A glycine has no side chain to grip, so what can a binder hold on to there? This one lies in a strand of a bacterial cytidine deaminase, the target, an enzyme that converts cytidine to uridine. The binder is a nanobody, and the numbering simply counts along each chain shown.

Target, cytidine deaminase: MIERFEPLLEAARAVTGEFPLSPDGLSAGGVGAAILTAGGNVYTGICIDVSCGIGFCAEHAAIAEMLKHRETQIVAVVAVCEEGVLPPCGRCREFMMQIDRRNADAEVMVAEDTVVKLGSLLPFYWNG
Starting nanobody: EVQLVESGGGLVQAGGSLRLSCVASGITIGNRFVAWYRQPPGNERDWVATIHRGQTYYADSVKGRFTVSRDNAKNTLYLQMNSLEPEDTATYYCWDGANDIWGQGTLVTVSS

Modelled complex:
Amino acid sequence: MIERFEPLLEAARAVTGEFPLSPDGLSAGGVGAAILTAGGNVYTGICIDVSCGIGFCAEHAAIAEMLKHRETQIVAVVAVCEEGVLPPCGRCREFMMQIDRRNADAEVMVAEDTVVKLGSLLPFYWNG
Amino acid sequence: EVQLVESGGGLVQAGGSLRLSCVASGITIGNRFVAWYRQPPGNERDWVATIHRGQTYYADSVKGRFTVSRDNAKNTLYLQMNSLEPEDTATYYCWDGANDIWGQGTLVTVSS
Repeated sequence: MIERFEPLLEAARAVTGEFPLSPDGLSAGGVGAAILTAGGNVYTGICIDVSCGIGFCAEHAAIAEMLKHRETQIVAVVAVCEEGVLPPCGRCREFMMQIDRRNADAEVMVAEDTVVKLGSLLPFYWNG
Repeated sequence: EVQLVESGGGLVQAGGSLRLSCVASGITIGNRFVAWYRQPPGNERDWVATIHRGQTYYADSVKGRFTVSRDNAKNTLYLQMNSLEPEDTATYYCWDGANDIWGQGTLVTVSS
């Protein structure tokens, strides 16, 4: 158990919960994410699971809010679904790296007992 | 230098109440992601409560009995502990998540 991540996990769990968007089986909220910044702020987001390439990951929503507040440096990030902790997808790894190179040092919870640095999950991003 | 200093611990009988304080220097608590943890004698440190902006979160073992709050004018985090039980006996720490900085702790002893 990584106890220092428990508060961030709770923030992510608090926004997690799948709900329908339309009668066509589209949904949101099955994954929730929480991001802690160097400024001491937490931003959360939920995933959007819709058609036509529109949907995006819970981390994208949290990052958009972070950027709206002009913060770019991430200290820790976690995403969860009903079944537990999920590692970030490749798009989310790239997104976090492209906004601030210091995010290579961000701690990413990839399992309930495992935290790694973003740089180890993406040793070469699109421009390096 | 970021420092966190806890106070308000002591001996209290079961069913009693106690308010802990954590004074911060080197940071402004404001809307920061800050938390209370506790370490029972001979055990690992356990998360207790978190506050960020207006959102509060609590460990199941303390829900309904403990309240985390802050006073930005005093740059202070509080933990109000009601209906105390002997199992709440621990050293209580405040924690700043972004810097991963801990206070030195304040001891709470709940007698039966």

The glycine is the target's Gly40. In the starting design, binder Phe33 pairs with it backbone to backbone, while binder Arg32 packs against it and hydrogen-bonds to the backbone of neighboring Gly39. Nearby are greasy target residues (Pro7, Leu8, Leu36, Val42) and charged ones (Glu3, Arg4, Glu10). The structures and the binding outcomes here are all computed, not measured, and may be mistaken.

Each variant below is compared with the reference, the best design so far, which at first is the starting nanobody.

## Phe33Pro

Phe33 sits in the first binding loop (CDR1). Its ring packs on target Pro7, Leu8, Leu36 and Val42, and its backbone bonds with Gly40. What is the consequence of Phe33Pro for target engagement?

Much weaker engagement is predicted, so the reference stands. The model finds no trustworthy placement for the variant, so new contacts can't be read. Proline lacks the backbone hydrogen that other residues can offer, and it is stiff; either may be the trouble.

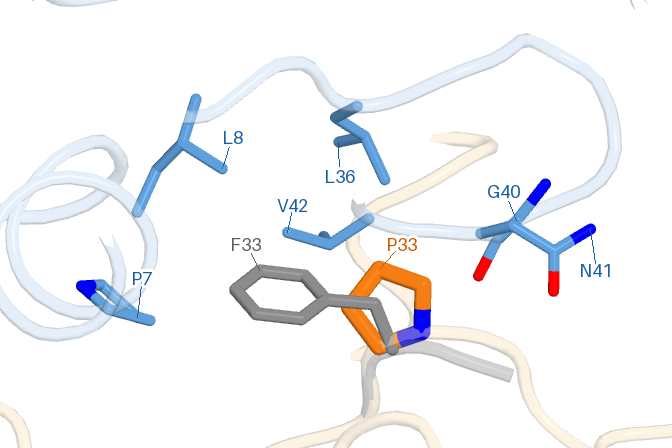
Phe33Pro laid onto the earlier pose, old side chain gray, new one orange, target residues including Pro7, Leu36 and Gly40 blue. Throughout, dashed lines are the polar contacts of just the one model drawn; only those that persist from model to model count as bonds in the text.

## His52Asn

His52, in the second loop (CDR2), packs on target Asn41 and Val42 and hydrogen-bonds to the backbone of Val42. Is binding impaired by His52Asn?

No, it is predicted to be about the same, and the reference is unchanged. Asn52 keeps the bond to Val42's backbone and still packs on Val42, though not on Asn41. Both side chains are polar, and that shared bond may be what matters most here.

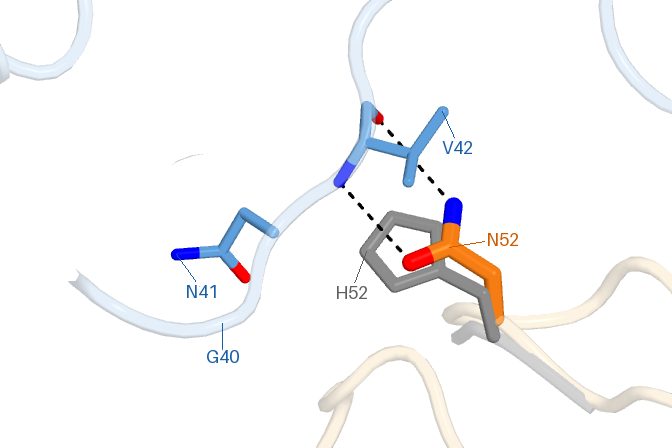
His52Asn beside target Gly40, Asn41 and Val42.

## Phe33Trp + His52Tyr + Tyr57Asn

Three substitutions arrive together. Phe33 and His52 have the contacts already described; Tyr57, also in CDR2, packs on target Glu10 and Ala11. Up, down or flat: how does this variant affect binding?

Down, by prediction, and the reference is kept. Trp33 holds all of Phe33's contacts, and Tyr52 even adds a hydrogen bond to Asn41. Asn57, however, has no lasting contact, and binder Trp47 loses its backbone bond to Glu3. The small, polar Asn57 may be the weak point, but the three changes can't be separated.

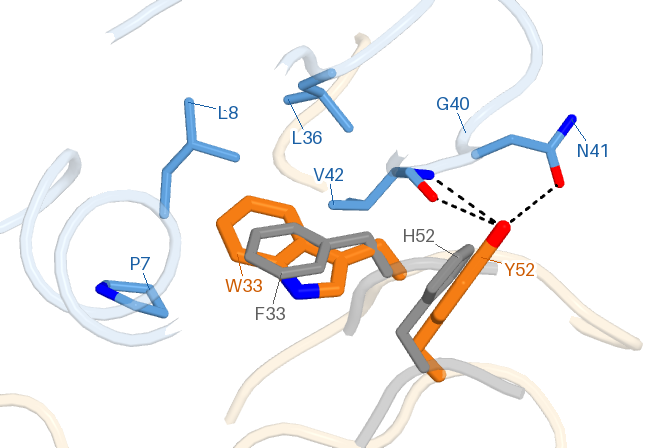
Phe33Trp and His52Tyr near target Pro7, Leu8, Leu36, Gly40, Asn41 and Val42.

## Gly54Asp

Gly54 lies in CDR2 and has no lasting contact with the target. What does Gly54Asp do to target engagement?

Stronger engagement is predicted, and this variant becomes the reference. Asp54 doesn't touch the target either. The differences are elsewhere: binder Tyr37 now packs on Arg4 and hydrogen-bonds to its backbone, and binder Trp95 reaches Pro7. How a distant aspartate would bring this about, the contacts don't say.

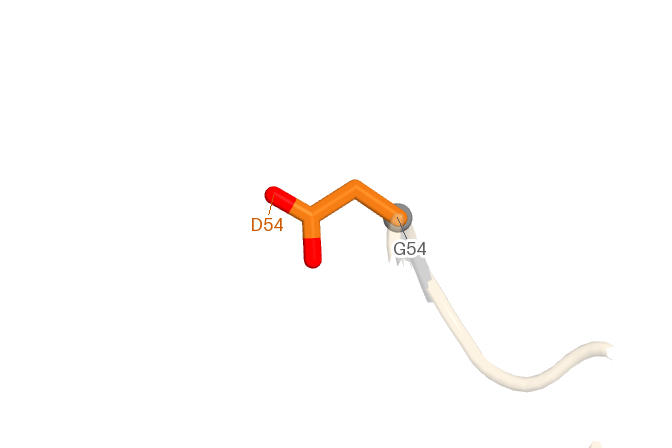
Gly54Asp, with no target residue close enough to be drawn.

## Ala98Ser

Ala98, in the third loop (CDR3), packs on target Ala38. Is binding impaired by Ala98Ser, a change of little more than one hydroxyl?

Yes, the prediction is worse binding, and the reference with Asp54 stays. Yet Ser98 seems to gain: it packs on Leu36 as well as Ala38 and hydrogen-bonds to Ala38's backbone. The only listed loss is Tyr57's packing on Ala14. Perhaps a polar group is costly beside such greasy neighbors, but the contacts alone don't explain the result.

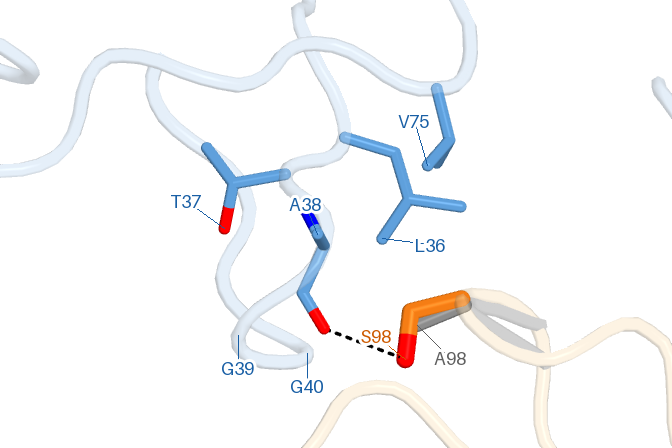
Ala98Ser among target residues Leu36, Thr37, Ala38, Gly39, Gly40 and Val75.

## Arg32Lys

Arg32, in CDR1, hydrogen-bonds to the backbone of target Gly39 and packs on Gly40. Lysine is also long and positively charged. Does Arg32Lys send binding up, down or neither?

Down, the model expects, so the reference is retained. Lys32 packs on both glycines but loses the bond to Gly39. Further off, Tyr37 loses its bond to Arg4's backbone and Trp47 its backbone bond to Glu3. Positive charge alone is apparently not enough to replace arginine.

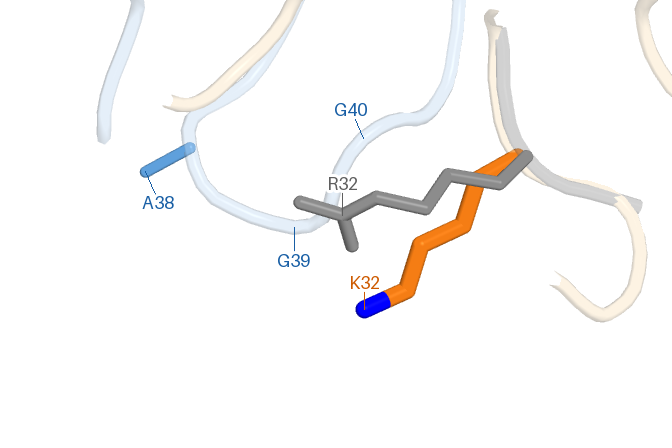
Arg32Lys beside target Ala38, Gly39 and Gly40.

## Arg32Phe + Phe33Pro + Asp100Lys

This variant changes both CDR1 contact residues, Arg32 and Phe33, along with Asp100 in CDR3, which lightly brushes target Arg4. What consequence would you predict for engagement?

Far weaker engagement, according to the model, and the reference remains. No dependable pose emerges, so none of the new side chains can be assigned contacts. Lys100 would place a positive charge near the positive Arg4, which may hurt, but the blame can't be divided among the three.

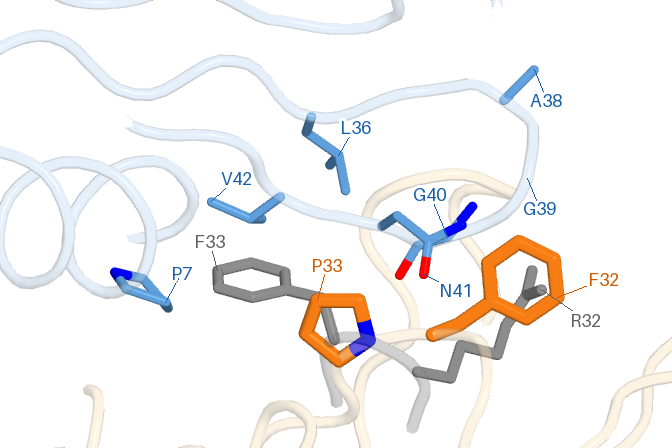
Arg32Phe and Phe33Pro laid onto the earlier pose, near target residues including Pro7, Gly39 and Gly40.

## Phe33Asn

Here Phe33 changes alone. In the reference it still packs on target Pro7, Leu8, Leu36 and Val42 and pairs with Gly40. Is binding impaired by Phe33Asn?

Yes, severely, by prediction, and the reference is not replaced. The model can't place this variant with confidence either. Asparagine is polar and smaller, a likely mismatch for four greasy neighbors.

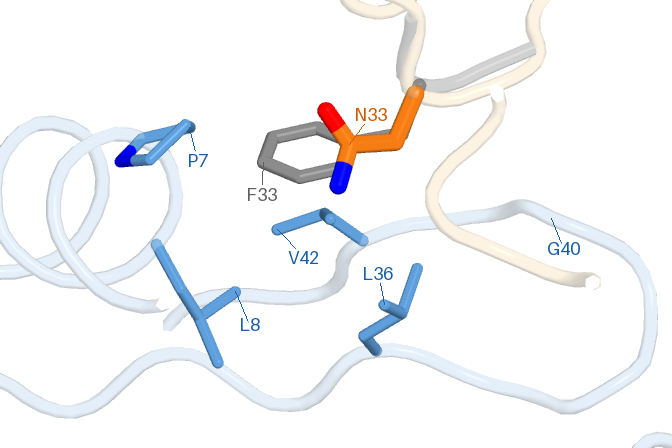
Phe33Asn laid onto the earlier pose, with target Pro7, Leu8, Leu36, Gly40 and Val42.

## Arg32Tyr

Arg32 still bonds to Gly39's backbone and packs on Gly40. Tyrosine is large and can form hydrogen bonds too. Up, down or flat for Arg32Tyr?

Down, and steeply, in the model's estimate; the reference holds. Tyr32 packs on Gly39 and Gly40, yet the hydrogen bond to Gly39 is gone. Packing on the glycines evidently doesn't make up for arginine's bond and charge, if the inference is right.

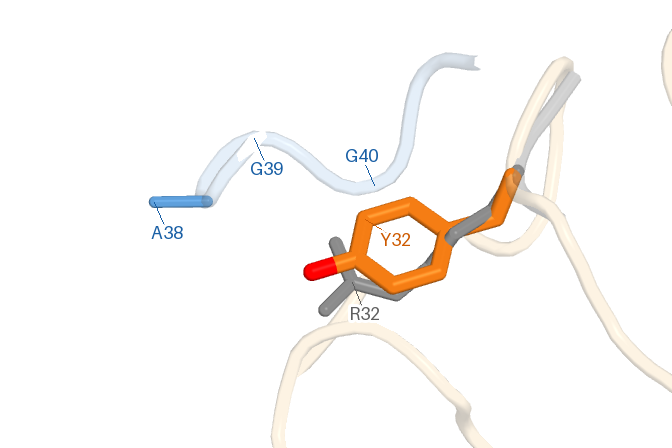
Arg32Tyr beside target Ala38, Gly39 and Gly40.

## Phe33Leu

Phe33 is the residue again, with the same four greasy neighbors and the same pairing with Gly40. Leucine is greasy as well, but smaller and without a ring. What would Phe33Leu do to engagement?

It probably strengthens it, and this variant becomes the reference, carrying Leu33 and Asp54. Leu33 keeps Pro7, Leu36, Val42 and the backbone bond with Gly40, and gives up Leu8. Tyr37's contacts with Arg4 and His52's packing on Asn41 also disappear, so a contact count would not foretell a gain. A compact greasy side chain may simply suit the spot better.

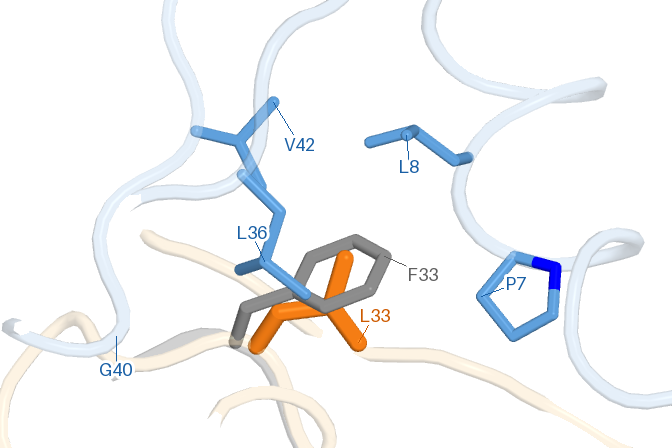
Phe33Leu near target Pro7, Leu8, Leu36, Gly40 and Val42.

## Arg53Lys + Tyr57Leu + Trp95Tyr

In the reference, Arg53 (CDR2) has no lasting contact, Tyr57 packs on target Glu10, Ala11 and Ala14, and Trp95 (CDR3) packs on Arg4 and Pro7. Is binding impaired when all three change?

Yes, and heavily, by prediction; the reference stays in place. Leu57 keeps only Glu10, Tyr95 keeps only Arg4, and Lys53 grazes Tyr43. Trp47's backbone bond to Glu3 and Ala98's packing on Ala38 vanish, while His52 regains its bond to Val42's backbone. Smaller side chains at 57 and 95 may cover less surface, though their shares can't be told apart.

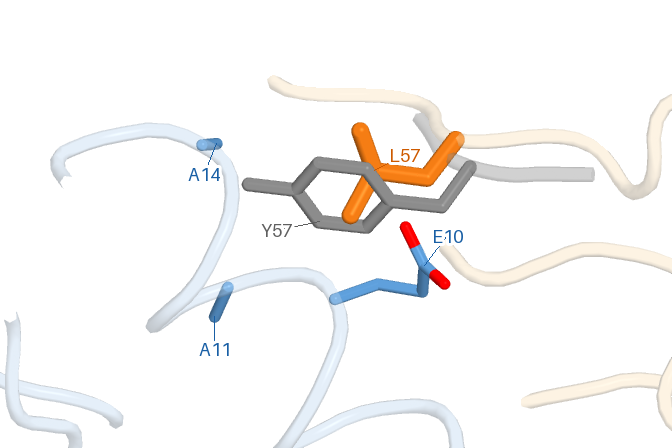
Tyr57Leu beside target Glu10, Ala11 and Ala14.

## Ile29Leu

Ile29 is in CDR1 but has no lasting contact with the target. Does Ile29Leu move binding up, down or not at all?

Flat, the model suggests, and the reference is unchanged. Leu29 has no lasting contact either. The two side chains are greasy and equal in size, so little change is unsurprising.

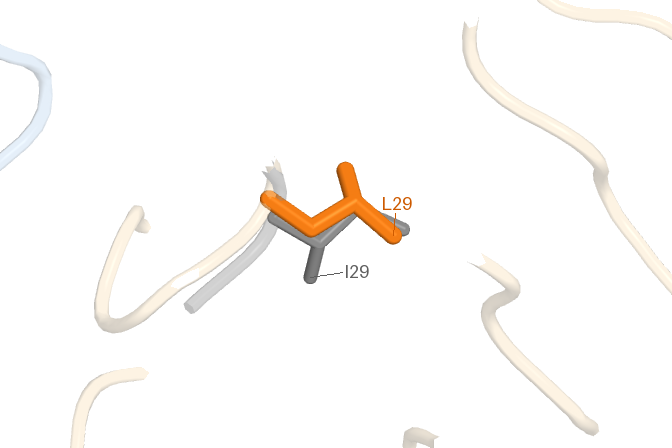
Ile29Leu, with no target residue near enough to be drawn.

## Gln55Asn

Gln55, in CDR2, also lacks a lasting target contact. What follows from Gln55Asn, which shortens the side chain but keeps its amide?

Probably no change in engagement, so the reference carries on as before. Asn55 likewise stays clear of the target, and its chemistry is nearly the same.

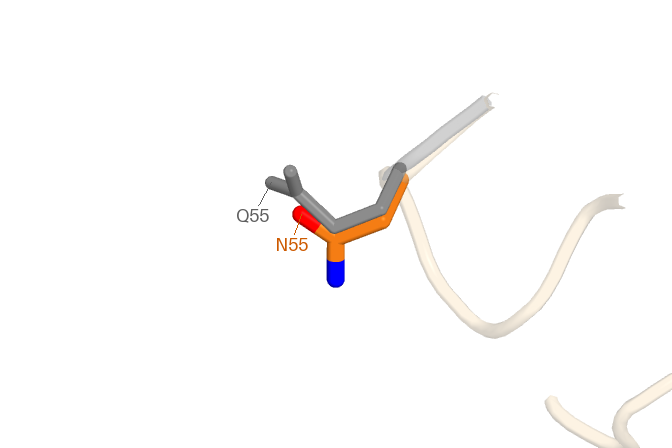
Gln55Asn, with no target residue close enough to show.

## Asp100Phe

Asp100, in CDR3, only brushes target Arg4. Is binding impaired by Asp100Phe?

Yes, by a wide margin in the prediction, and the reference survives. Phe100 makes equally faint contact with Arg4 and with target Glu107. Aspartate's negative charge near the positive Arg4 is lost, which may be part of the cost, though such light contacts hardly account for so large a drop.

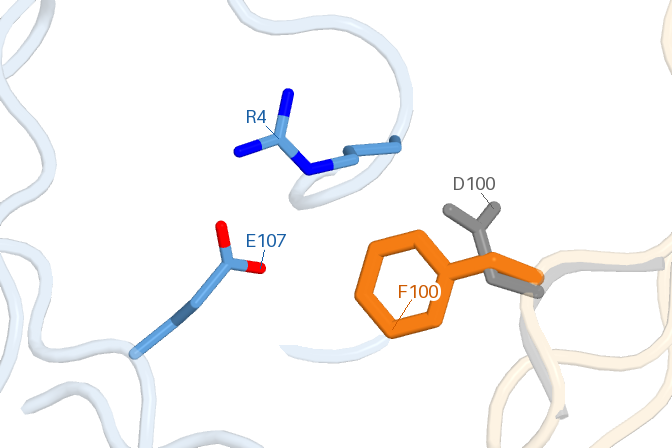
Asp100Phe near target Arg4 and Glu107.

## Arg53Thr + Gly97Glu + Ala98Val

Arg53 has no lasting contact, Gly97 (CDR3) lightly meets target Leu36, and Ala98 packs on Ala38. All three change at once. Up, down or flat?

Down, and far, the model predicts, leaving the reference as it was. It offers no reliable pose, so the new contacts are unknown. Glu97 would bring charge and bulk close to greasy Leu36, a plausible problem, but Val98 and Thr53 can't be cleared.

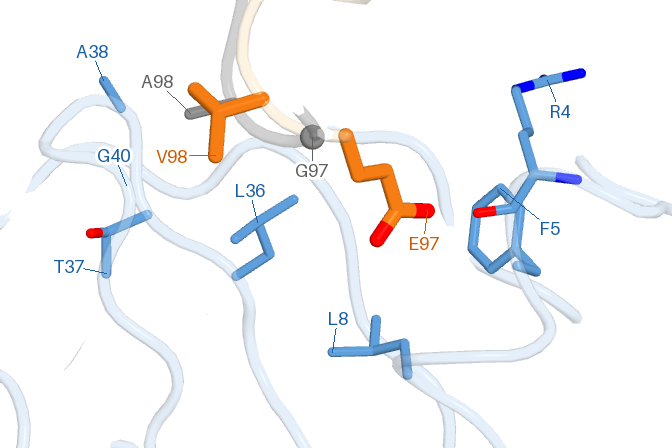
Gly97Glu and Ala98Val around target residues including Arg4, Leu36 and Ala38.

## Arg32Asn

Arg32 again supplies the bond to Gly39's backbone and the packing on Gly40. Asparagine is polar but short and uncharged. What should Arg32Asn do to engagement?

Weaken it greatly, by prediction; the reference keeps its arginine. The variant has no pose worth trusting. Asparagine may be too short to do arginine's job, and it carries no charge.

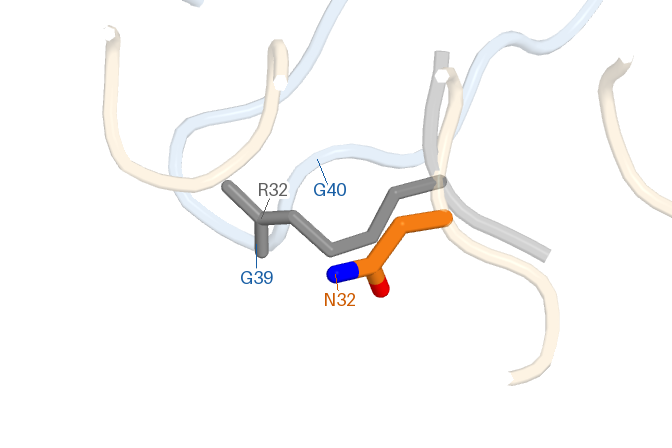
Arg32Asn beside target Gly39 and Gly40.

## Trp95Leu

Trp95 packs on target Arg4 and Pro7. Is binding impaired by Trp95Leu alone?

Yes, profoundly, the model expects, and the reference stays. Leu95 has no lasting contact. There are apparent compensations: binder Arg45 forms a salt bridge with Glu3, Gly97's backbone bonds to Arg4, and Asp100 packs on Arg4. But Trp47's backbone bond to Glu3 and Ala98's packing on Ala38 are lost. Leucine probably lacks the broad aromatic surface needed here.

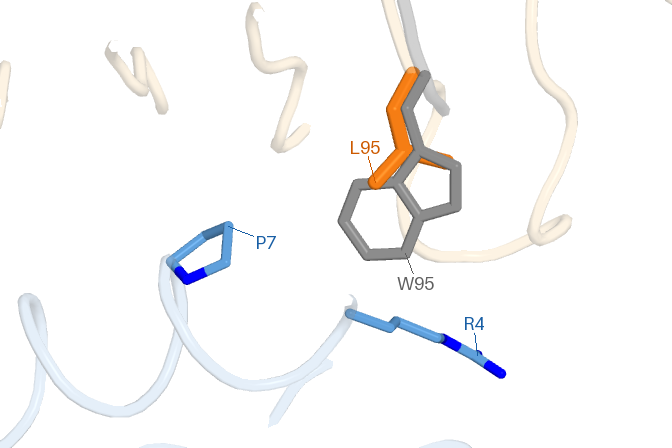
Trp95Leu near target Arg4 and Pro7.

## Arg53Gly + Gln55Asn + Asn99Leu

Arg53 and Gln55 in CDR2 and Asn99 in CDR3 all lack lasting target contacts. Up, down or flat when the three change together?

Up, by prediction, and this variant becomes the reference. None of the new residues gains a lasting contact; the one listed addition is Ala98 packing on Leu36. Gln55Asn alone looked neutral, so the gain may come from Arg53Gly, Asn99Leu or the combination. The contacts don't decide.

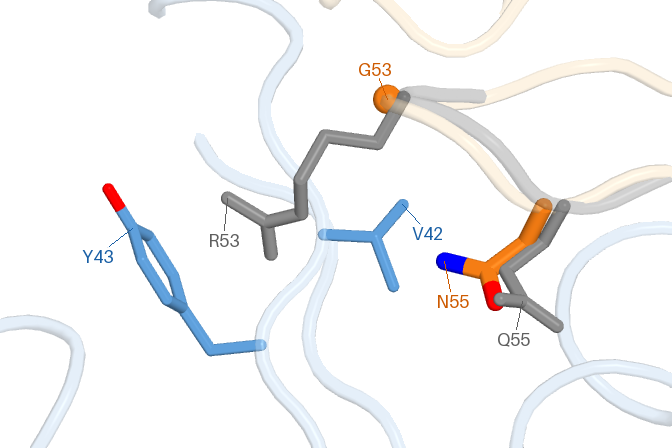
Arg53Gly and Gln55Asn near target Val42 and Tyr43.

## Arg32Thr

Arg32 still holds Gly39's backbone and packs on Gly40. Threonine is small, polar and uncharged. What is the likely consequence of Arg32Thr?

Weaker engagement is predicted, and the reference is kept. Thr32 packs on Gly40 but loses the bond to Gly39, and Ala98 loses Leu36. Once more, the missing reach and charge are the likely reason.

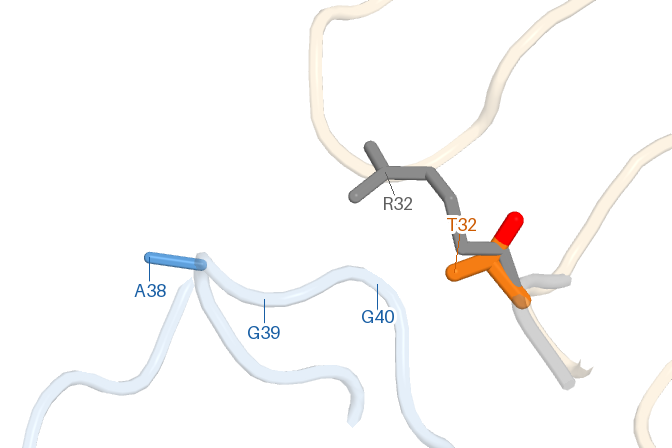
Arg32Thr beside target Ala38, Gly39 and Gly40.

## What this target wants from a binder

The best design overall carries Phe33Leu, Arg53Gly, Gly54Asp, Gln55Asn and Asn99Leu, and is predicted to bind far better than the starting nanobody.

Final nanobody: EVQLVESGGGLVQAGGSLRLSCVASGITIGNRLVAWYRQPPGNERDWVATIHGDNTYYADSVKGRFTVSRDNAKNTLYLQMNSLEPEDTATYYCWDGALDIWGQGTLVTVSS

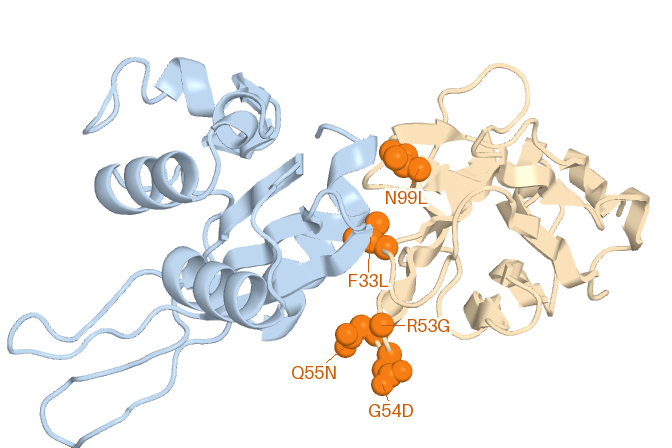
The whole final complex, target pale blue and binder pale orange, with the changed side chains as orange spheres.

At position 32 the predictions favor arginine, which answers the side-chain-free glycines by bonding to Gly39's backbone; lysine, tyrosine, asparagine and threonine all fall short. At 33 they favor a compact greasy residue that keeps the backbone pairing with Gly40. Leucine does best, while proline and asparagine are best avoided.

At 95 they favor tryptophan against Arg4 and Pro7. At 98, alanine is preferred to serine; valine was seen only in company. Aspartate at 100 looks worth keeping near Arg4. Tyrosine at 57 probably helps, but it was replaced only alongside other residues. Position 52 tolerates histidine or asparagine.

Away from the contacts, 29 and 55 accept close relatives, and aspartate at 54 is favored for reasons the contacts don't reveal. Tyr37 and Trp47 also line the interface, but they were never varied, so their importance remains an open question.